Student: Which surface does this 63-residue minibinder cover on its target, a bacterial HEPN domain-containing protein?

The target sequence is MTSEQEALIAKAERSLAAAKTLHAEKHPDFAISRLYYAMFYLAEALLLGDGLTFSRHSAVIAAFGKHFAKTARLPAEYHLFLREAQDMRNLGDYDTGATLTEADSAEQLRRADDFLQVAQRFLDDMSKR

The starting binder is DEIEDVEFELAVRKISQRRKKERFAEMESKGLLNDENRAILKAMIADGQKEIDELELELEELQ

In silico complex, binder last:
Amino acid sequence: MTSEQEALIAKAERSLAAAKTLHAEKHPDFAISRLYYAMFYLAEALLLGDGLTFSRHSAVIAAFGKHFAKTARLPAEYHLFLREAQDMRNLGDYDTGATLTEADSAEQLRRADDFLQVAQRFLDDMSKR
Amino acid sequence: DEIEDVEFELAVRKISQRRKKERFAEMESKGLLNDENRAILKAMIADGQKEIDELELELEELQ
């Protein structure tokens, strides 16, 4: 991995760690926001391995789908998970009530943790080549 | 292949759209919708439908 990819993975790990704390303290909307960013940084790190960077969130998410999910380089579900995480973060941005639940943040936590492990394995395998 | 790219994205968008609609219906049945989150969810579903409609048109033009 390049130092830039390592920095993105570190951001993902820090976002995931922050989300675990927020979830444990019963702040599911804040946790879900951090979990979206954790997954987003993982997608950026993976795309950077192909020499791709983008300035817009929508471009990153679409490119991740095209280059990693469509091609089955990673299980296609991670593209869907990233899109759903974006949708849930958008819902939570306007949250003046308890629309997002602890069950929601628990599921997103599981998804983000799994995606981190898979992305890290993929990037480690590419580094050995 | 342009056709395969559009077909893949369309399939993913349809899954996401179906899940958004299912979440909306579940929240409605549980009395969890207020005026604010109802409007947000409806707007997200409408945007998702626009994206699907645009991809279906693009696919027709490629075929």
């Amino acid at each position: 991995m390049t130092s830039e990819q390592e920095a993105l993975i570190a951001k993902a790990e820090r976002s995931l760690a922050a989300a675990k704390t927020l979830h444990a303290e019963k702040h599911p909307d804040f946790a879900i926001s951090r979990l979206y960013y954790a997954m987003f940084y993982l997608a950026e790190a993976l795309l950077l391995g192909d020499g791709l960077t983008f300035s817009r969130h929508s471009a990153v998410i679409a490119a991740f789908g095209k280059h990693f999910a469509k091609t089955a380089r990673l299980p296609a579900e991670y593209h869907l998970f990233l899109r759903e995480a974006q949708d849930m973060r958008n819902l939570g941005d306007y949250d003046t009530g308890a629309t997002l639940t602890e069950a929601d943040s628990a599921e997103q936590l599981r998804r983000a943790d799994d995606f981190l492990q898979v992305a890290q394995r993929f990037l480690d395998d590419m580094s050995k080549r | 292949d342009e056709i395969e790219d559009v077909e893949f994205e369309l399939a993913v968008r349809k899954i996401s759209q179906r899940r958004k609609k299912e979440r909306f219906a579940e929240m409605e049945s549980k009395g969890l919708l207020n005026d604010e989150n109802r409007a947000i969810l409806k707007a997200m579903i409408a945007d998702g439908q626009k994206e699907i409609d645009e991809l279906e048109l693009e696919l027709e033009e490629l075929q």

Tutor: The site is mostly helical, taking in target residues G65 to K70 and H79 to Y94, then the loop from D95 to T101 and nearby D104. The starting binder has no reliable placement there. All structures and binding effects here are computed and would need experimental confirmation. Each mutant is compared with the reference, the best design so far.

Student: Does K20R improve binding, or is it a liability?

Tutor: It greatly improves predicted binding and becomes the reference. The binder now settles into place, with R20 in its first helix lying against target D87 and forming a salt bridge. Lysine is positive too, so arginine's reach and broad hydrogen-bonding tip probably make the difference.

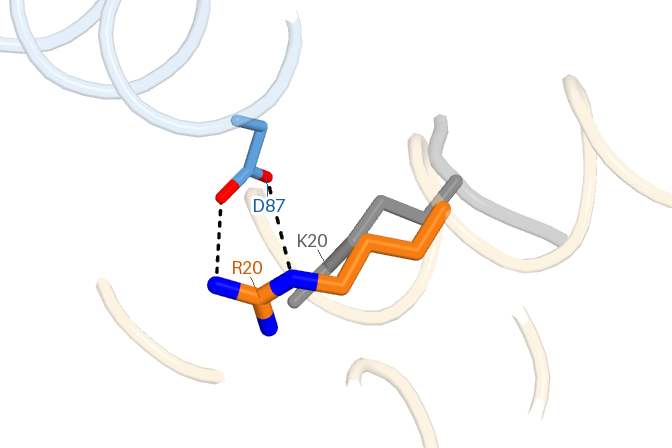
K20R beside target D87, with the old side chain gray, the new one orange and target residues blue. Here and below, any dashes link polar atoms that lie close in one sampled model; the discussion ignores those that don't recur across predictions.

Student: Does R23L leave the binder binding better or worse?

Tutor: Worse, by prediction. Binder R23, also in the first helix, forms a salt bridge with target D104, whereas leucine only grazes target L91. A charge pair seems to be lost with little in return.

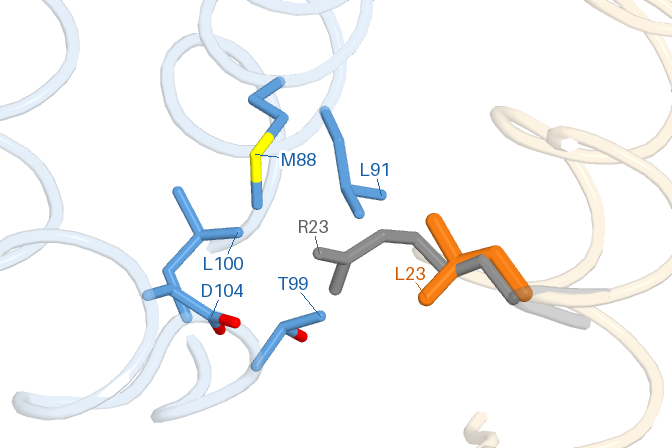
R23L with target M88, L91 and D104.

Student: Is the mutant with F8W, R13E and N37G an improvement or a regression?

Tutor: A predicted improvement, and all three carry forward. In the first helix, W8 covers the same target patch as phenylalanine, G65, A69, K70 and H79, with a larger ring. E13 replaces a like charge near target R83 with a salt bridge, while binder E9 loses its bridge to R83 and S16 gains a hydrogen bond. G37, in the second helix, gives up a hydrogen bond to target T99. No single mutation can take the credit.

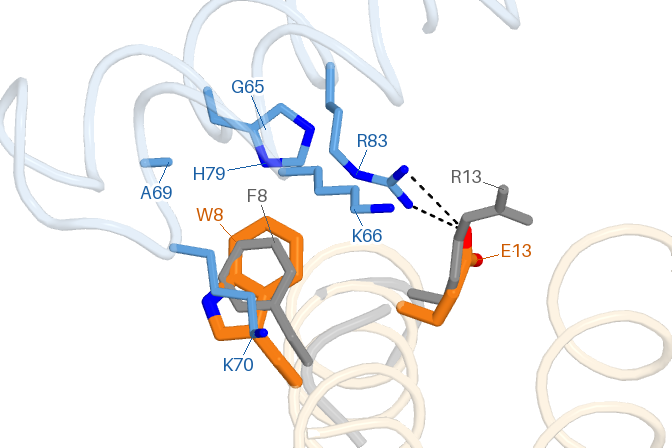
F8W and R13E with target G65, A69, K70, H79 and R83.

Student: Does V12H make a better or a worse binder?

Tutor: A much worse one in the prediction. Binder V12 nestles against target H79 and R83; histidine touches H79 and L80 instead. Far away, binder E36 loses contacts with target D95 and T96, suggesting that the bulkier, polar ring shifts the whole binder.

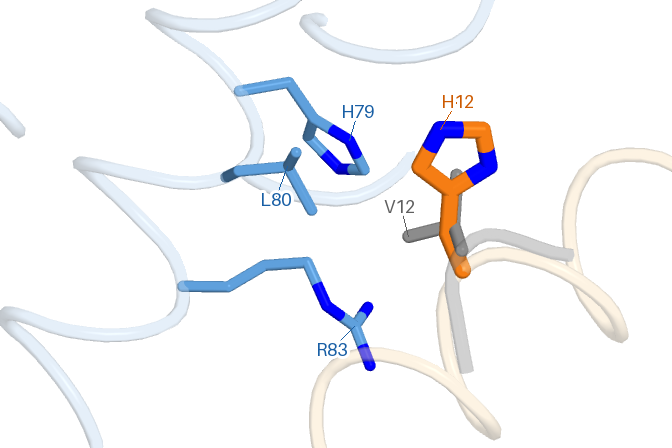
V12H with target H79, L80 and R83.

Student: Verdict on S16L?

Tutor: Predicted neutral, so serine stays. Its hydrogen bond to target R83 gives way to leucine resting on L80 and R83, while binder V12 loses its hold on H79 and R83. The gains and losses may cancel.

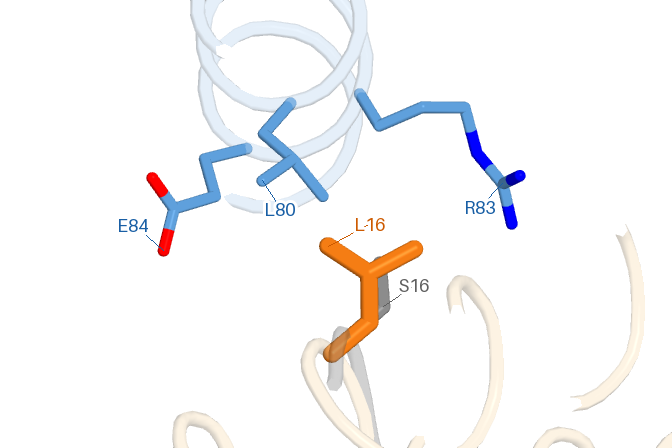
S16L with target L80, R83 and E84.

Student: Do R23P, L33I and I40M bring about stronger binding?

Tutor: No, predicted binding weakens sharply. P23 loses arginine's contacts with target M88 and D104. In the binder's loop, I33 meets target T99 more closely, and in the second helix M40 keeps target L91 and Y94 but trades D95 for N90. Proline also disrupts helices, making it my main suspect, though it isn't isolated.

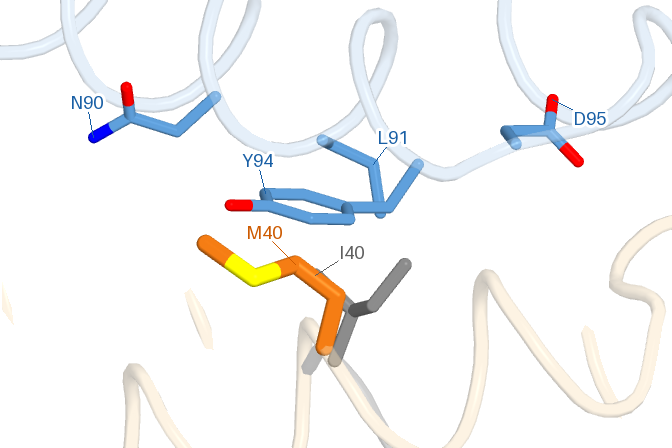
I40M with target N90, L91, Y94 and D95.

Student: Is M44Q a help or a liability?

Tutor: Neither; it's computed to be neutral and isn't kept. Like methionine, this second-helix glutamine lies against target D87, and it adds a hydrogen bond to that residue's backbone. Binder R20 and V12 lose some packing, which may offset the gain.

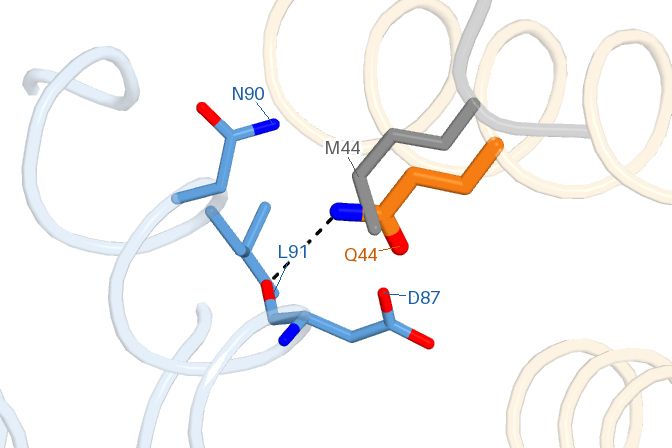
M44Q with target D87, N90 and L91.

Student: Tell me whether R20F binds better or worse.

Tutor: Far worse, as modelled, and the binder's placement becomes uncertain. Phenylalanine removes a like charge near target R83 but cannot form the salt bridge with D87, which appears to matter much more.

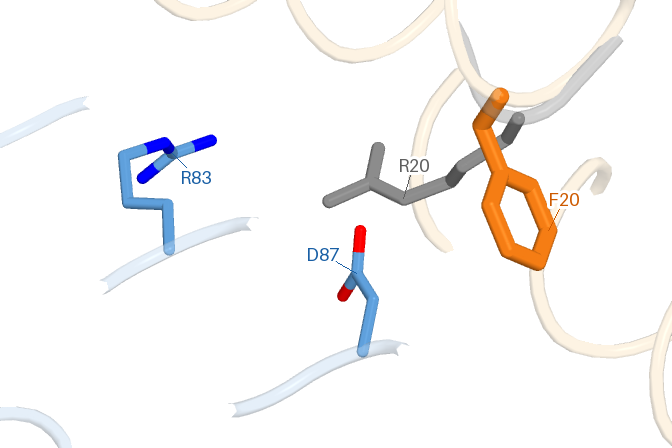
R20F laid onto the earlier design's pose, with target R83 and D87.

Student: Are R19L, R20K and N34Q together an improvement or a regression?

Tutor: A large predicted regression. L19 still touches target E84 but loses arginine's salt bridge to it, and K20 only brushes D87. In the binder's loop, position 34 has slight contact with the target either way. The mutations aren't separated, but lysine's poor showing at 20 echoes the starting design.

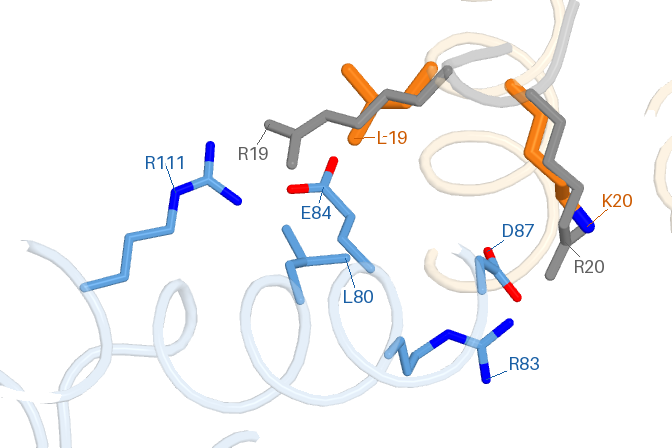
R19L and R20K with target R83, E84, D87 and R111.

Student: Could you assess whether E13R makes a better or a worse binder?

Tutor: Neither; predicted binding stays comparable, and E13 remains. Arginine lies against target R83 despite their like charges, and binder E9 takes over the salt bridge. This reversal suggests that the earlier gain owes more to W8, G37 or both than to E13.

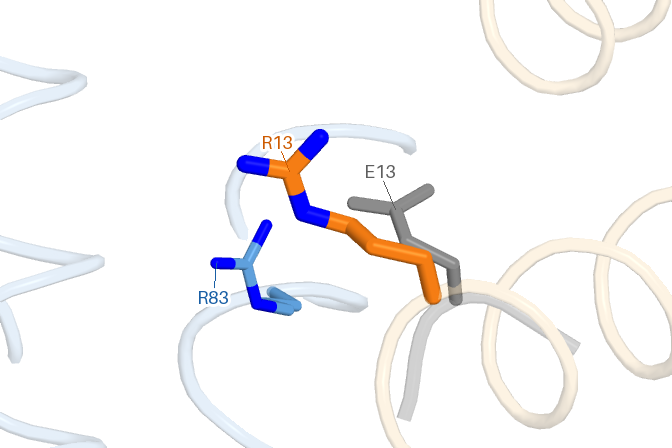
E13R beside target R83.

Student: Verdict on D5L, R23K and L41Q?

Tutor: Predicted to be severely detrimental, with no dependable placement. In the reference, binder D5 pairs with target K70, R23 reaches M88 and D104, and L41 sits against L91. The mutant removes a negative charge, shortens a positive side chain and makes a hydrophobic contact polar. Any of these could contribute.

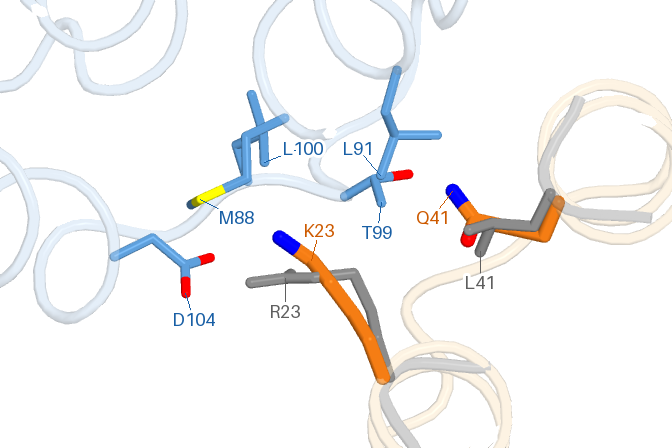
R23K and L41Q laid onto the earlier design's pose, with target M88, L91 and D104.

Student: Does R20L give stronger binding than the reference?

Tutor: No, computed binding is far weaker, and the binder has no settled position. Leucine suits a helix but offers target D87 neither charge nor hydrogen bonds. Together with phenylalanine and lysine, it points to a specific need for arginine.

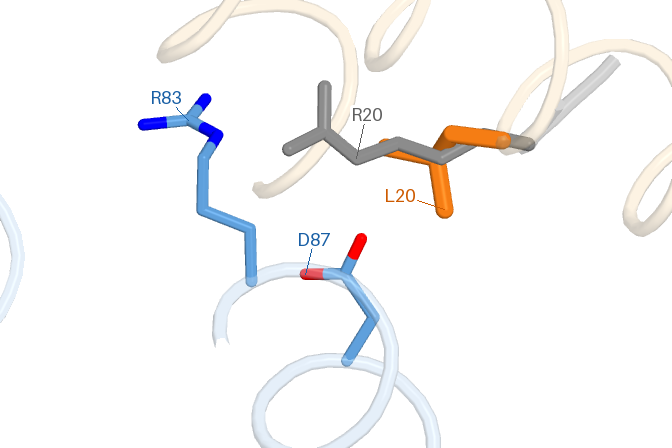
R20L with target R83 and D87.

Student: Do D5Q, W8H and E13W improve binding, or are they a liability?

Tutor: A major liability in the model, which cannot place the binder with confidence. Q5 and W13 lack the charges that pair with target K70 and R83, and H8 offers a smaller, more polar ring to the patch around A69. Since position 13 tolerates arginine, I suspect the other two more, but tryptophan's bulk could also hurt.

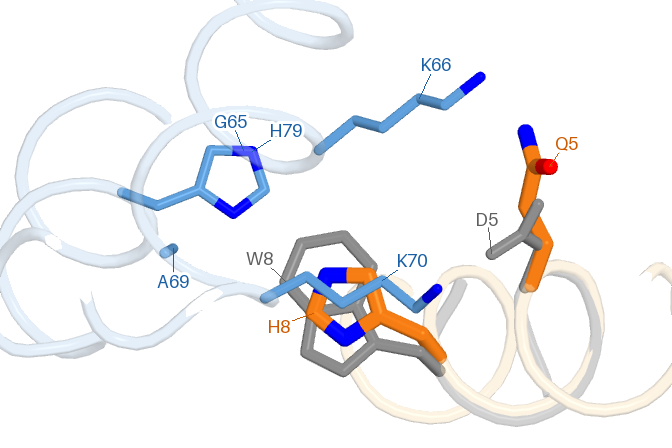
W8H and D5Q laid onto the earlier design's pose, with target G65, A69, K70 and H79.

Student: Do S16L, E36A and I40V leave binding better or worse?

Tutor: Neither; it looks about equal in the prediction, and the reference stands. L16 again rests on target L80 and R83. A36, in the second helix, loses glutamate's hydrogen bonds to target T96 but also its like charge beside D95, perhaps an even trade. V40 lets go of D95 while keeping L91 and Y94.

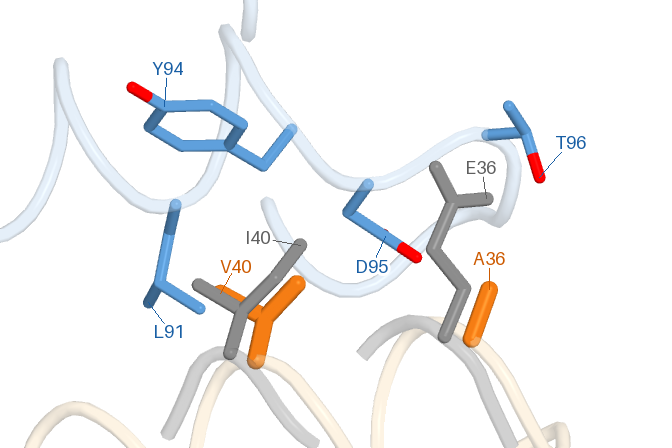
I40V and E36A with target L91, Y94, D95 and T96.

Student: Is G37Y an improvement or a regression?

Tutor: A steep regression, as computed. Glycine only skims target L91 and D95, whereas tyrosine touches T99 and hydrogen-bonds to the backbone of T96 and G97. Yet neighboring binder E36 loses contacts with D95 and T96. The large ring may push the helix off the target's loop, so new contacts need not mean a better fit.

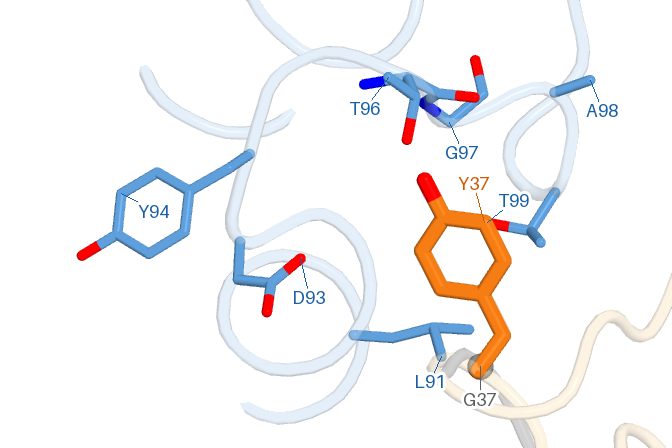
G37Y with target L91, T96, G97 and T99.

Student: Do D5Y, E13L and E36Y make a better or a worse binder?

Tutor: A worse one, by prediction. Y5 lies against target K66 and K70 without aspartate's salt bridge, and L13 scarcely reaches R83. Y36 exchanges glutamate's contacts with D95 and T96 for Y94 and G97. Packing apparently fails to repay the lost polar interactions, though the blame can't be divided.

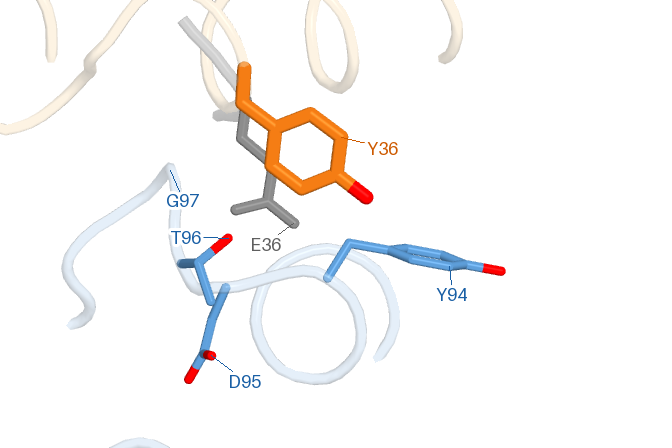
E36Y with target Y94, D95, T96 and G97.

Student: Verdict on R23E, L32M and N34D?

Tutor: Strongly detrimental in the prediction. E23 loses target M88 and D104 and makes no lasting contact, as might be expected of an acid facing an acidic area. In the binder's loop, M32 makes a backbone hydrogen bond to target T99, and D34 only grazes T96. The charge reversal is the likeliest cause, consistent with R23L.

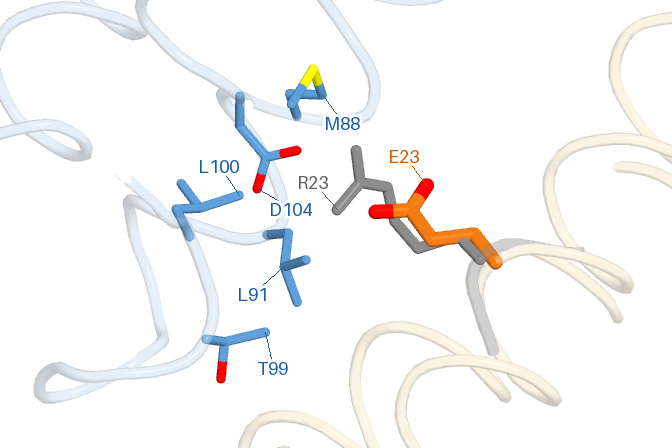
R23E with target M88, L91 and D104.

Student: Do M27Y, E36T and I40V bring about stronger binding?

Tutor: Yes, predicted binding is stronger, and this becomes the reference. Late in the first helix, methionine touches target L91 and T99; Y27 keeps T99 and reaches D104 with a hydrogen bond. T36 gives up the bonds to target T96 but rests on D95 without a like charge, and V40 holds L91 and Y94. Binder R23 also gains a salt bridge with target E84. I40V appears in a neutral mutant too, hinting that Y27 or T36 matters more.

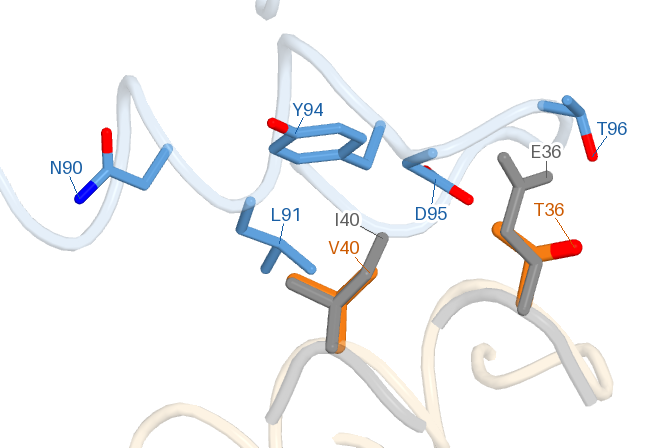
E36T and I40V with target L91, Y94, D95 and T96.

Student: Are E4R, Y27F and L32T a help or a liability?

Tutor: A predicted liability. Binder E4 only brushes target K70, and R4 makes no stable contact. F27 sits against target L91 and T99 but lacks the hydroxyl that bonds to D104, while T32 loses the backbone hydrogen bond to T99. This fits a useful role for the hydroxyl without isolating it.

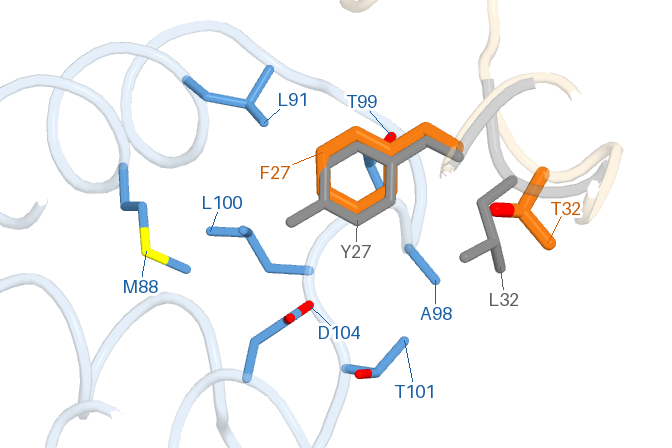
Y27F and L32T with target L91, A98, T99 and D104.

Student: Which design is best overall?

Tutor: The one carrying F8W, R13E, K20R, M27Y, E36T, N37G and I40V. It has a confident modelled interface and is predicted to bind far better than the start.

Its sequence is DEIEDVEWELAVEKISQRRRKERFAEYESKGLLNDTGRAVLKAMIADGQKEIDELELELEELQ

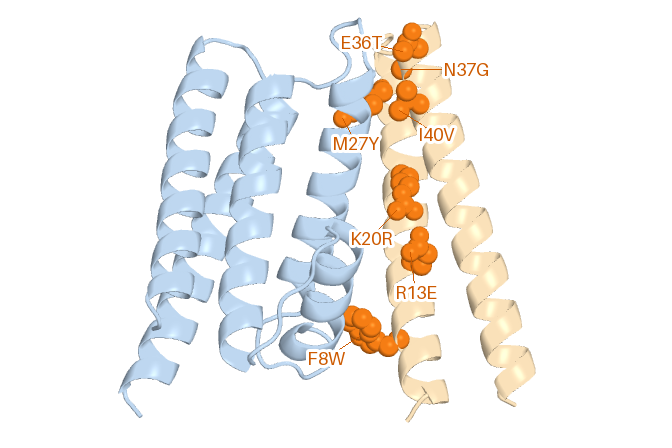
The final complex, with the target pale blue, the binder pale orange and side chains that differ from the start as orange spheres.

Student: What does this target want from a binder?

Tutor: The predictions favor arginines facing its acidic residues: above all binder R20 against target D87, then R23, which pairs with E84 in the final model. Single mutations also favor a compact hydrophobic residue at binder position 12, against target H79 and R83, and little bulk at 37.

Evidence from combined mutations supports binder R19 near target E84, an acid at 5 for K70, a large aromatic at 8 over A69, and tyrosine at 27 for D104. Hydrophobic residues at 40 and 41 cover target L91, with 40 also reaching Y94, and uncharged threonine at 36 suits D95. Binder positions 13, 16 and 44 tolerate some variation.

The predictions argue against replacing R20, even with lysine, removing the positive charge at 23, or crowding positions 12 and 37 with rings.